# Mutational analysis of a three-helix minibinder against a START-like domain

The most distinctive feature of this target site is a phenylalanine on a helix near the end of the chain, a hydrophobic side chain in a largely charged neighbourhood. The target is a START-like domain-containing protein from Porphyromonas sp., and the binder is a minibinder of 82 residues. Structures and binding outcomes alike are computed here, not measured.

Target sequence: MAHREYKLEYSLERASFAPLWNMLSTDEGLSRWMDCQVCSSNGITRFQWSFNEIDEAHVQISVDKKTVRFRWLNKDGGFSFEVTDSELTKDFTLIIKGDCDEEDYESDIFIWEKQVERLIHLLGLHLS

Starting binder sequence: MPSKEEVKRIAKEAFEAIDGLQEIMAKRDLSPEDYRMAEFYLEQMREYARQLQRLGGGSRFLDFLIRVADRYANELARRLAQ

Predicted complex (target, then binder):
Amino acid sequence: MAHREYKLEYSLERASFAPLWNMLSTDEGLSRWMDCQVCSSNGITRFQWSFNEIDEAHVQISVDKKTVRFRWLNKDGGFSFEVTDSELTKDFTLIIKGDCDEEDYESDIFIWEKQVERLIHLLGLHLS
Amino acid sequence: MPSKEEVKRIAKEAFEAIDGLQEIMAKRDLSPEDYRMAEFYLEQMREYARQLQRLGGGSRFLDFLIRVADRYANELARRLAQ
Repeated sequence: MAHREYKLEYSLERASFAPLWNMLSTDEGLSRWMDCQVCSSNGITRFQWSFNEIDEAHVQISVDKKTVRFRWLNKDGGFSFEVTDSELTKDFTLIIKGDCDEEDYESDIFIWEKQVERLIHLLGLHLS
Repeated sequence: MPSKEEVKRIAKEAFEAIDGLQEIMAKRDLSPEDYRMAEFYLEQMREYARQLQRLGGGSRFLDFLIRVADRYANELARRLAQ
């Protein structure tokens, strides 16, 4: 089983940090754009993808580094968000890092693309 | 393996149905033709989900496909009630 890591970057024109950060760092925010029930307690975030499909992850949030990191409890890997800003354009970049089996790579990328498009829509932005 | 390649083929076809449905549902107002096409894409997504379930199920994409189909079905029903 070949395992693959990936990094996706999305430039967010005219984004405001606080609304974006709220969407990335809170259960309510994540639930809206990732289309799942998200509940956190005691440093563990529970993602309910469907009635019978649940994953749990350790969550680490660093406002200083503008990162949110999820590490799966009972399997290798996880995913993370990082927000950076360009001194040149003043736009924010959303960086998503994740991993999957090689056979799932194309679908994982498609899923993230659709979820980010929903995030952009909910924030009232346009992807550049 | 034939089943792995069939899963990939079905997923790629489902990508197109999702994109088509999303494009329609992004409109503020839906025409009668838009409603018919949205229902068509939604039924395609459901059929692809059934095909993936028969080939083994239990994938991240299958879960996503079901969630998105459910969300758009609910939104379509909401717009029809307006």

The phenylalanine is Phe110 of the target. Around it lie the target's acidic Glu103, Asp104, Glu106 and Asp108, its basic Lys114 and Arg118, and the hydrophobic Ile111. Trp49, Glu53 and Asp35 extend the site to one side. In the starting model, binder helix 1 contributes Phe15, Ile18 and Asp19 around Phe110, while helix 3 contributes Phe64 there and Arg60, Arg67 and Arg71 towards acidic or polar partners. Each mutant below is compared with the baseline, the best design so far.

## 1. F61D and R71E

A change is made to the binder: F61D together with R71E, both on helix 3. The predicted outcome for binding is a large decline, and the baseline stands. In the baseline, Phe61 contacts target Ser107 and Ile111, while Arg71 forms a salt bridge with target Asp35 and lies against Arg118. The mutant yields no reliable binding arrangement, so its new contacts cannot be read. Placing a negative charge near Asp35 probably contributes, but the pair does not separate the two effects.

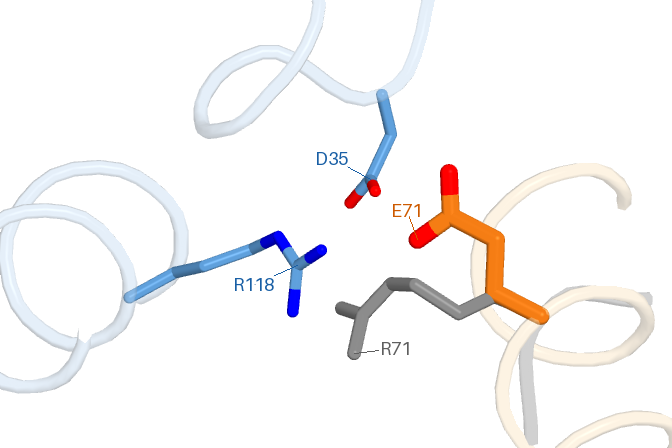
Close-up of R71E, laid onto the baseline pose, with the old side chain in gray, the new one in orange and target residues Asp35 and Arg118 in blue. The close-ups each come from a single predicted structure, whose polar contacts are dashed; the text follows the consensus of the predictions, so the two can differ.

## 2. K12R and D19A

According to the prediction, K12R and D19A together make the binder much worse at holding the target, and neither is kept. Both positions lie on helix 1. Lys12 pairs with target Glu106; Asp19 pairs with Lys114 and also touches Phe110. No dependable pose emerges for the mutant. Arginine preserves the positive charge at position 12, whereas alanine cannot pair with Lys114, so the lost charge at position 19 is a plausible but unproven cause.

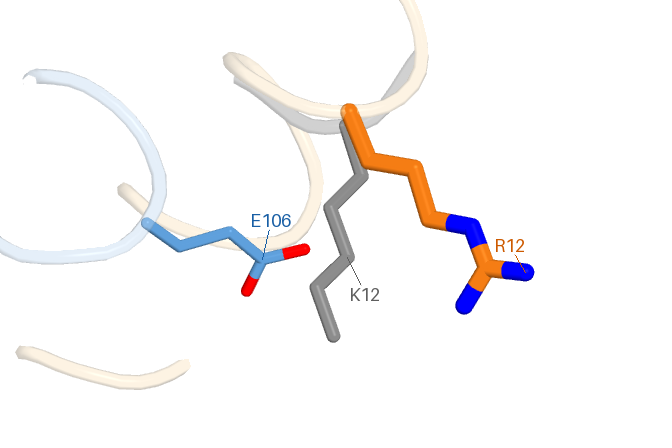
Close-up of K12R, laid onto the baseline pose, with target residue Glu106.

## 3. R60F and R67Y

The predicted effect of R60F and R67Y on target engagement is a strong reduction relative to the baseline, which remains unchanged. On helix 3, Arg60 forms a salt bridge with target Asp108 and contacts Ile111. Arg67 hydrogen-bonds to the backbone of Asp35 and rests against Trp49. With both replaced by aromatic residues, the modelled binding mode is uncertain. The loss of positive charge opposite Asp108 may be part of the reason, though the mutations are not tested apart here.

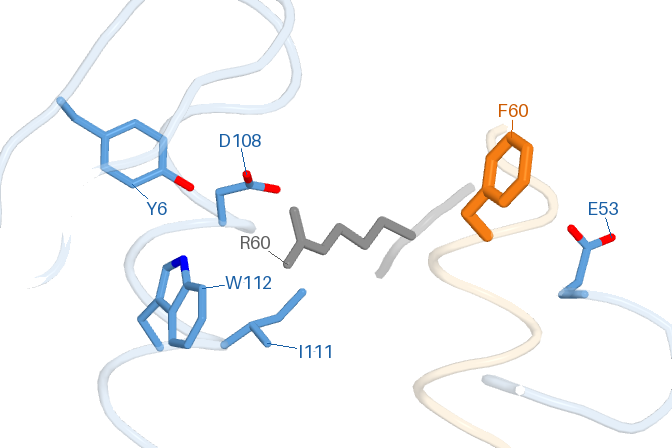
Close-up of R60F, laid onto the baseline pose, with target residues Tyr6, Glu53, Asp108, Ile111 and Trp112.

## 4. D19S and Q22L

Once D19S and Q22L are introduced, the predicted interaction between this binder and the target weakens greatly; the baseline is retained. Asp19 loses its salt bridge with target Lys114, and Ser19 makes only marginal contact with Lys114 and Phe110. Gln22 gives up hydrogen bonds to Lys114 and Glu117, while Leu22 lies against Lys114. Elsewhere, binder Arg71 loses its packing against Asp35. Serine is polar but uncharged, which probably makes it a poor substitute opposite Lys114.

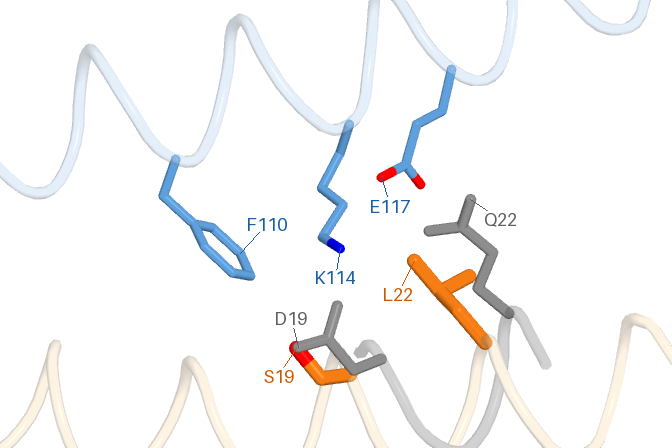
Close-up of Q22L and D19S, with target residues Phe110, Lys114 and Glu117.

## 5. F15Y

As long as F15Y is included, the binder is expected to underperform the baseline, so Phe15 stays. This helix 1 residue contacts target Glu106, Ser107 and Phe110; Tyr15 keeps the first and last but loses Ser107. Nearby, binder Phe61 gains contact with Phe110, Asp19 loses its packing there, and Gln22 loses its hydrogen bond to Lys114. The added hydroxyl may be poorly accommodated, although these mixed changes do not settle the matter.

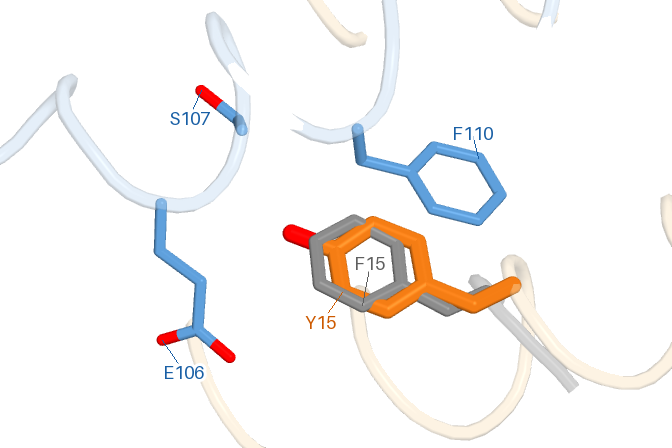
Close-up of F15Y, with target residues Glu106, Ser107 and Phe110.

## 6. A26Y and G58N

Next to the baseline, the variant carrying A26Y and G58N is predicted to bind the target better, and both mutations carry forward. Neither Ala26, on helix 1, nor Gly58, in a loop, has a steady target contact. Tyr26 now lies against target His121, and Asn58 against Glu53. Binder Phe61 also reaches Phe110, while Gln22 loses its hydrogen bond to Lys114. Larger side chains at two idle positions plausibly add useful contact, but their separate contributions are unknown.

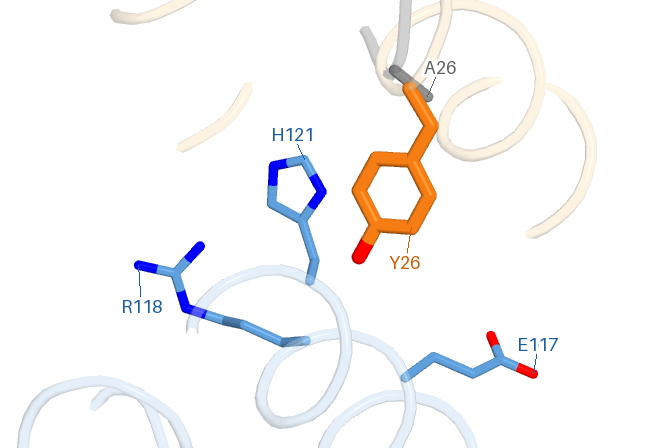
Close-up of A26Y, with target residues Glu117, Arg118 and His121.

## 7. R60K and D63N

A change is made to the new baseline: R60K with D63N. The predicted outcome for binding is a decline, and both mutations are dropped. Lys60 preserves the salt bridge with target Asp108 and the contact with Ile111. At position 63, also on helix 3, aspartate sits close to the like-charged Glu53 of the target; asparagine instead hydrogen-bonds to it. On paper these contacts look no poorer than before, so they do not explain the result.

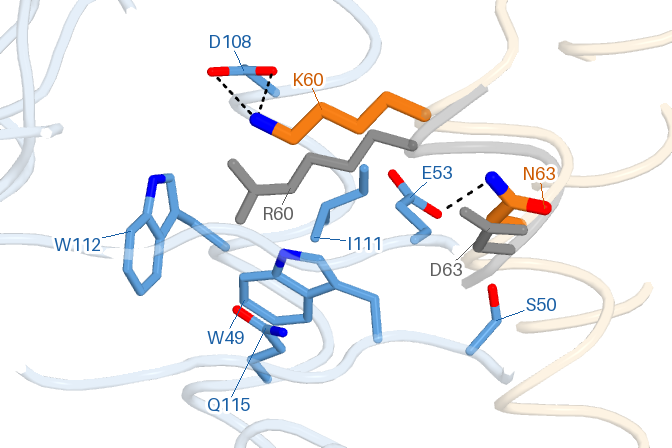
Close-up of R60K and D63N, with target residues Trp49, Ser50, Glu53, Asp108, Ile111, Trp112 and Gln115.

## 8. R71E

According to the prediction, R71E makes the binder much worse at holding the target, and Arg71 is restored. Tested alone, this charge reversal replaces the salt bridge with target Asp35 by a like-charge encounter. Glu71 does pair with Arg118, removing the earlier like-charge proximity there. Yet contacts also disappear elsewhere: Ile18 with Lys114, Tyr26 with His121, and Phe61 with Phe110. Repulsion from Asp35 likely outweighs the new pairing with Arg118.

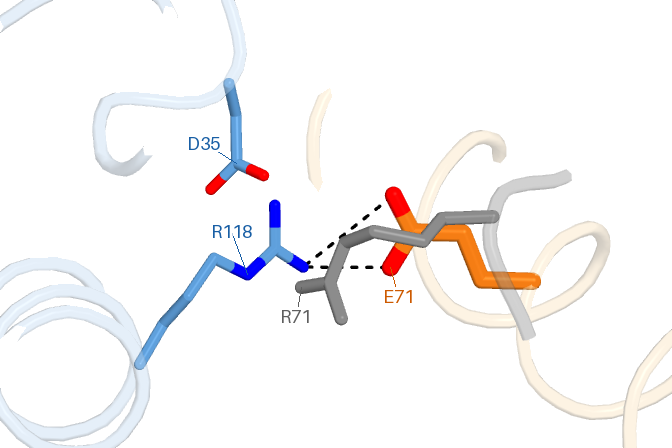
Close-up of R71E, with target residues Asp35 and Arg118.

## 9. Q22L and R60K

The predicted effect of Q22L and R60K on target engagement is comparable to the baseline, which is left as it is. Gln22 loses its hydrogen bond to target Glu117, and Leu22 lies against Lys114 instead. Lys60 keeps the salt bridge with Asp108 but no longer contacts Ile111. Binder Asn58 gains a hydrogen bond to Ser107. These gains and losses may roughly offset one another, with the positive charge at position 60 preserved.

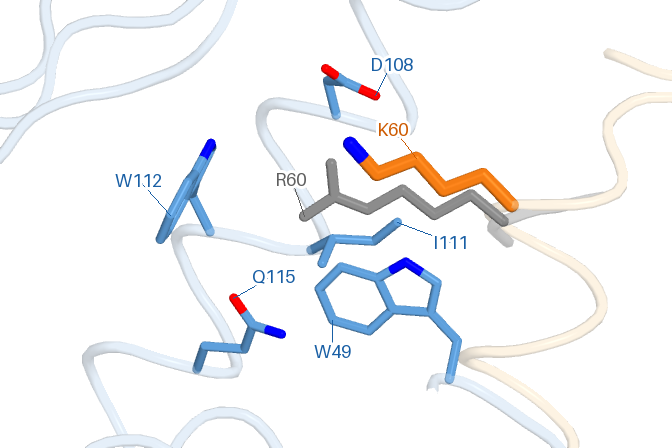
Close-up of R60K, with target residues Trp49, Asp108, Ile111, Trp112 and Gln115.

## 10. D19F and Q22L

Once D19F and Q22L are introduced, the predicted interaction between this binder and the target weakens severely, and neither mutation is adopted. Asp19 pairs with target Lys114 and touches Phe110; Gln22 hydrogen-bonds to Glu117. The mutant gives no trustworthy pose from which to read replacements. Phenylalanine cannot form the salt bridge with Lys114, a likely handicap. Q22L is tolerated alongside R60K in the preceding mutant, which directs suspicion to D19F without isolating it.

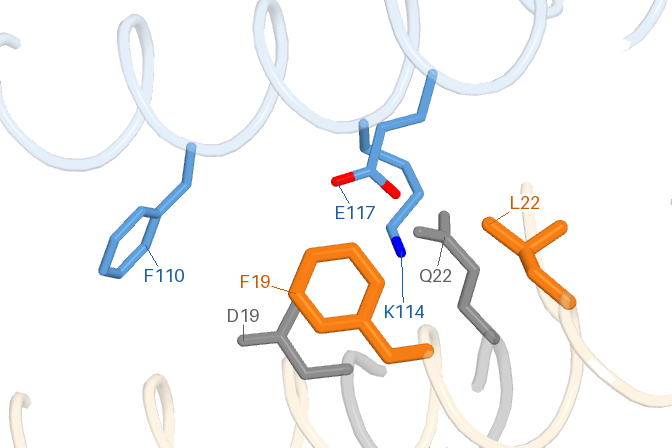
Close-up of D19F and Q22L, with target residues Phe110, Lys114 and Glu117.

## 11. R71H

As long as R71H is included, the binder is expected to fall far short of the baseline, so Arg71 remains. His71 still contacts target Arg118 and hydrogen-bonds to it, but every listed interaction with Asp35 is gone. Binder Phe15 also loses its contact with Ser107. Histidine is shorter than arginine and usually carries less positive charge, which probably makes it a weak replacement opposite Asp35.

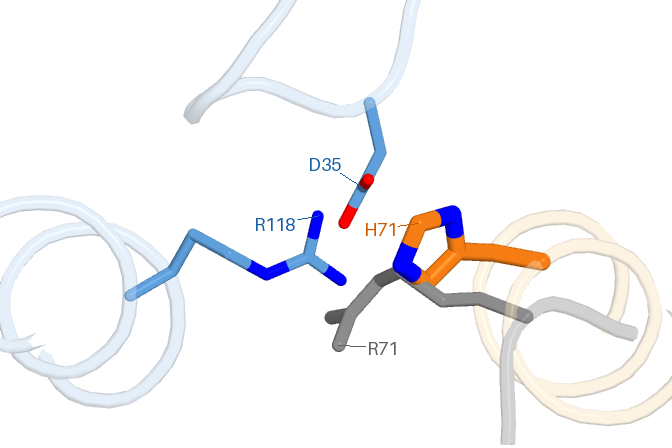
Close-up of R71H, with target residues Asp35 and Arg118.

## 12. I18E

Next to the baseline, the I18E variant is predicted to bind the target much worse, and isoleucine is retained. Ile18, on helix 1, lies against target Phe110 and Lys114; Glu18 forms a salt bridge with Lys114 but loses the hydrophobic contact. Binder Lys8 takes over the pairing with Glu106 from Lys12, and Arg60 engages Asp104, while Phe15 loses contact with Glu106 and Ser107. Extra charge pairing apparently does not compensate for lost hydrophobic packing at Phe110.

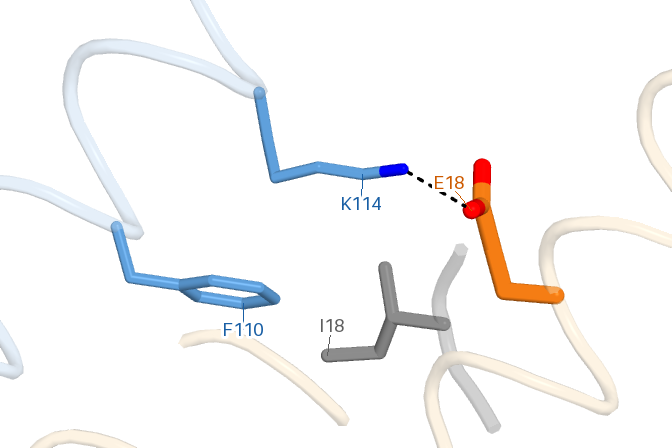
Close-up of I18E, with target residues Phe110 and Lys114.

## 13. D19W and Y26L

A change is made to the binder: D19W together with Y26L, both on helix 1. The predicted outcome for binding is a decline, and the baseline is unchanged. The mutant adopts a different pose, so contacts cannot be compared strictly in place. Trp19 lies against target Lys114 and Arg118, without the salt bridge that Asp19 makes. Leu26 only grazes Arg32 and Arg118, whereas Tyr26 contacts His121. Loss of the charge at position 19 may matter, but the shared change leaves this open.

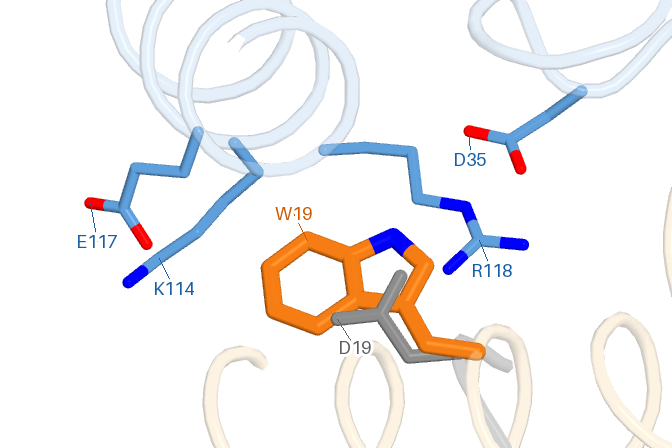
Close-up of D19W, with the old binder laid onto the new pose and target residues Asp35, Lys114, Glu117 and Arg118.

## 14. F15K

According to the prediction, F15K makes the binder better at holding the target, and Lys15 enters the baseline. Phe15 contacts target Glu106, Ser107 and Phe110; Lys15 retains only Phe110. Meanwhile, binder Asn58 gains hydrogen bonds to Asp104 and Ser107, and Arg60 packs against Asp104. Lost are the Lys12 salt bridge with Glu106, Asp19 packing on Phe110, and Phe61 contact with Ser107. A positive charge plausibly suits this acidic neighbourhood, although Lys15 itself shows no salt bridge.

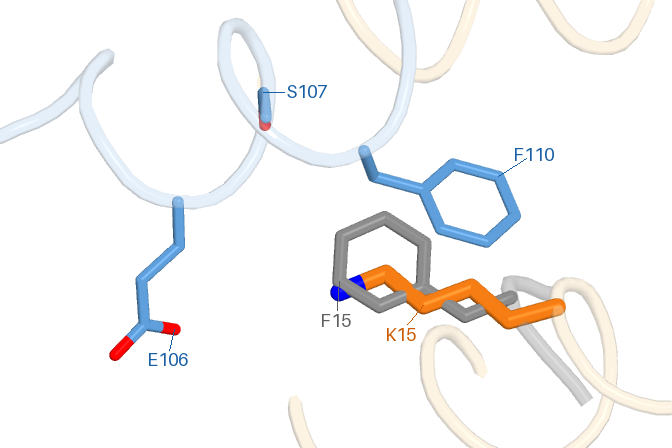
Close-up of F15K, with target residues Glu106, Ser107 and Phe110.

## 15. R60K and D63S

The predicted effect of R60K and D63S on target engagement is an improvement relative to the baseline, and both mutations are kept. Arg60 pairs with target Asp104 and Asp108 but sits near the like-charged Lys75 of the target. Lys60 keeps the Asp108 salt bridge and packs against Asp104. Asp63 lies near Glu53, while Ser63 hydrogen-bonds to it. Relief of that repulsion may help, but it cannot be the whole account: D63N offers the same relief with R60K, yet falls short on an earlier baseline.

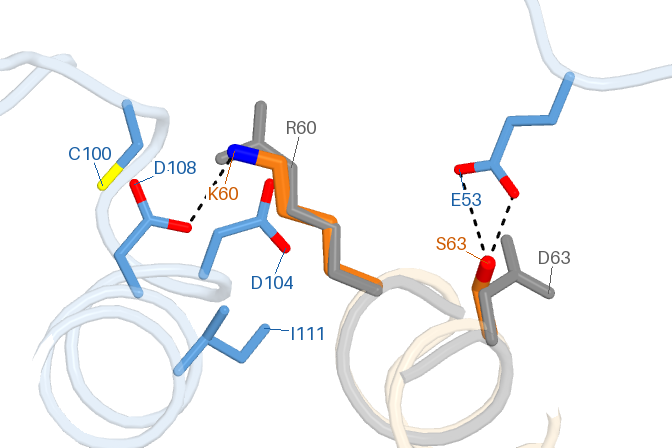
Close-up of R60K and D63S, with target residues Glu53, Cys100, Asp104, Asp108 and Ile111.

## 16. K15Q and F64E

Once K15Q and F64E are introduced, the predicted interaction between this binder and the target weakens drastically, and both are rejected. Lys15 contacts target Phe110, and Phe64, on helix 3, spans Phe110, Ile111 and Lys114. The mutant's binding arrangement is not resolved with confidence. A charged glutamate is probably ill suited to the hydrophobic surface of Phe110 and Ile111, but K15Q changes at the same time and may also contribute.

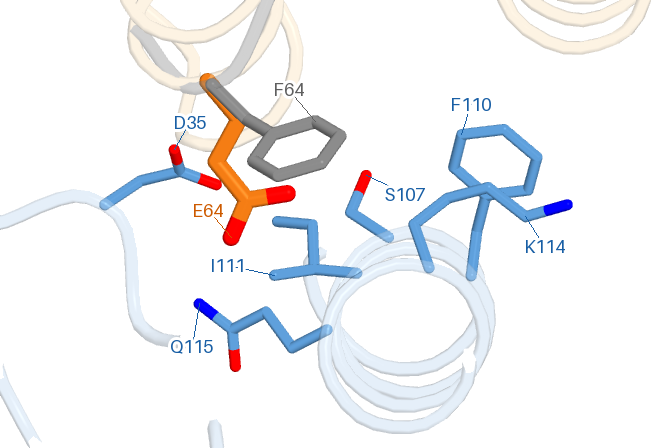
Close-up of F64E, laid onto the baseline pose, with target residues Asp35, Ser107, Phe110, Ile111, Lys114 and Gln115.

## 17. F61D and R67K

As long as F61D and R67K are included, the binder is expected to underperform the baseline by a wide margin; neither is kept. Asp61 exchanges contact with target Phe110 for a hydrogen bond to Ser107. Lys67 still hydrogen-bonds to the backbone of Asp35 but no longer packs against Trp49. Binder Asn58 loses hydrogen bonds to Ser107 and the backbone of Glu103, and Lys60 loses its packing on Asp104. Reduced contact with two target aromatics is a plausible shared cause.

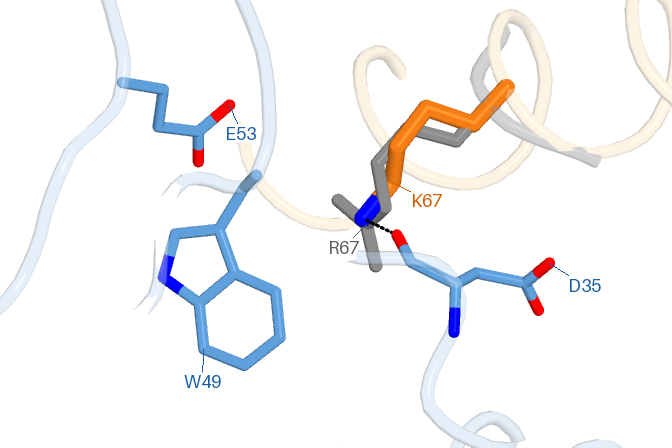
Close-up of R67K, with target residues Asp35, Trp49 and Glu53.

## 18. N58H and K60D

Next to the baseline, the variant with N58H and K60D is predicted to bind the target far worse, and the baseline is unchanged. The pose shifts. Asn58 gives up hydrogen bonds to target Asp104, Ser107 and the backbone of Glu103; His58 makes only slight contact with Glu113, Lys114 and Glu117. Asp60 has no steady partner, and binder Phe64 loses Phe110. A negative charge at position 60 probably suits the acidic Asp104 and Asp108 poorly, though the two mutations remain unseparated.

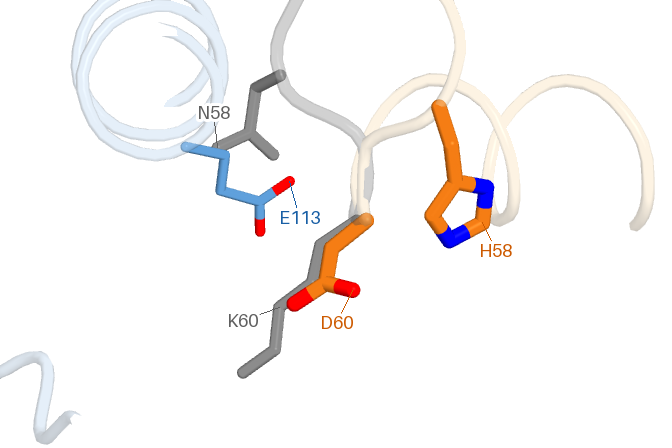
Close-up of N58H and K60D, with the old binder laid onto the new pose and target residue Glu113.

## The final design

The best design is the one carrying F15K, A26Y, G58N, R60K and D63S. It is predicted to bind far better than the starting binder, with a confidently modelled interface.

Final binder sequence: MPSKEEVKRIAKEAKEAIDGLQEIMYKRDLSPEDYRMAEFYLEQMREYARQLQRLGGNSKFLSFLIRVADRYANELARRLAQ

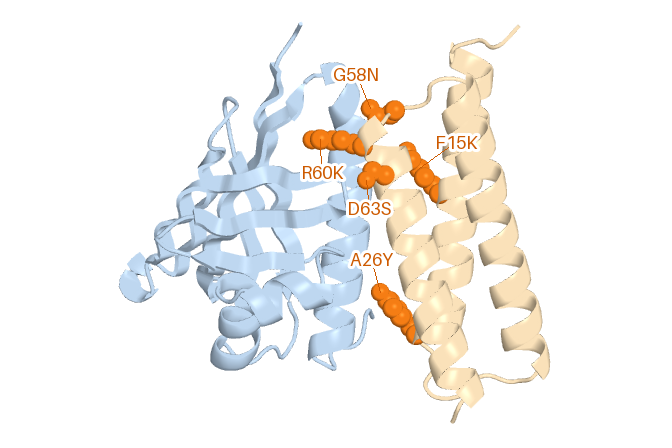
The whole final complex, with the target in pale blue, the binder in pale orange and the side chains that differ from the start as orange spheres.

## What this target favors in a binder

The predictions favor a hydrophobic centre framed by matched charges. Around target Phe110, Ile18 and Phe64 supply packing: I18E alone is strongly unfavorable, and F64E fails within a pair. Phe61 also belongs here, since both pairs containing F61D decline. Position 15 favors lysine over phenylalanine, while tyrosine falls below phenylalanine.

The clearest charge requirement is Arg71 opposite target Asp35, where both single replacements, glutamate and histidine, are strongly disfavored. Arg67 appears suited to the Asp35 backbone and Trp49, though its replacements are tested only in pairs. Position 60 favors a positive side chain near Asp104 and Asp108; lysine is compatible with gain, parity or decline depending on its companions. Asp19 is best kept opposite Lys114, as alanine, serine, phenylalanine and tryptophan all accompany declines, again never alone.

At the edges, Tyr26 near His121 and Asn58 near Glu103, Asp104 and Ser107 are favored as a pair. Ser63 beside Glu53 is favored together with Lys60, but asparagine is not an equivalent choice. Position 22 appears more permissive, since leucine accompanies one neutral result.

What to avoid, then, is negative charge facing Asp35 or the Asp104 and Asp108 patch, charged replacements for the packing at Phe110, and loss of the acidic partner for Lys114. A new salt bridge or hydrogen bond does not by itself predict a better binder.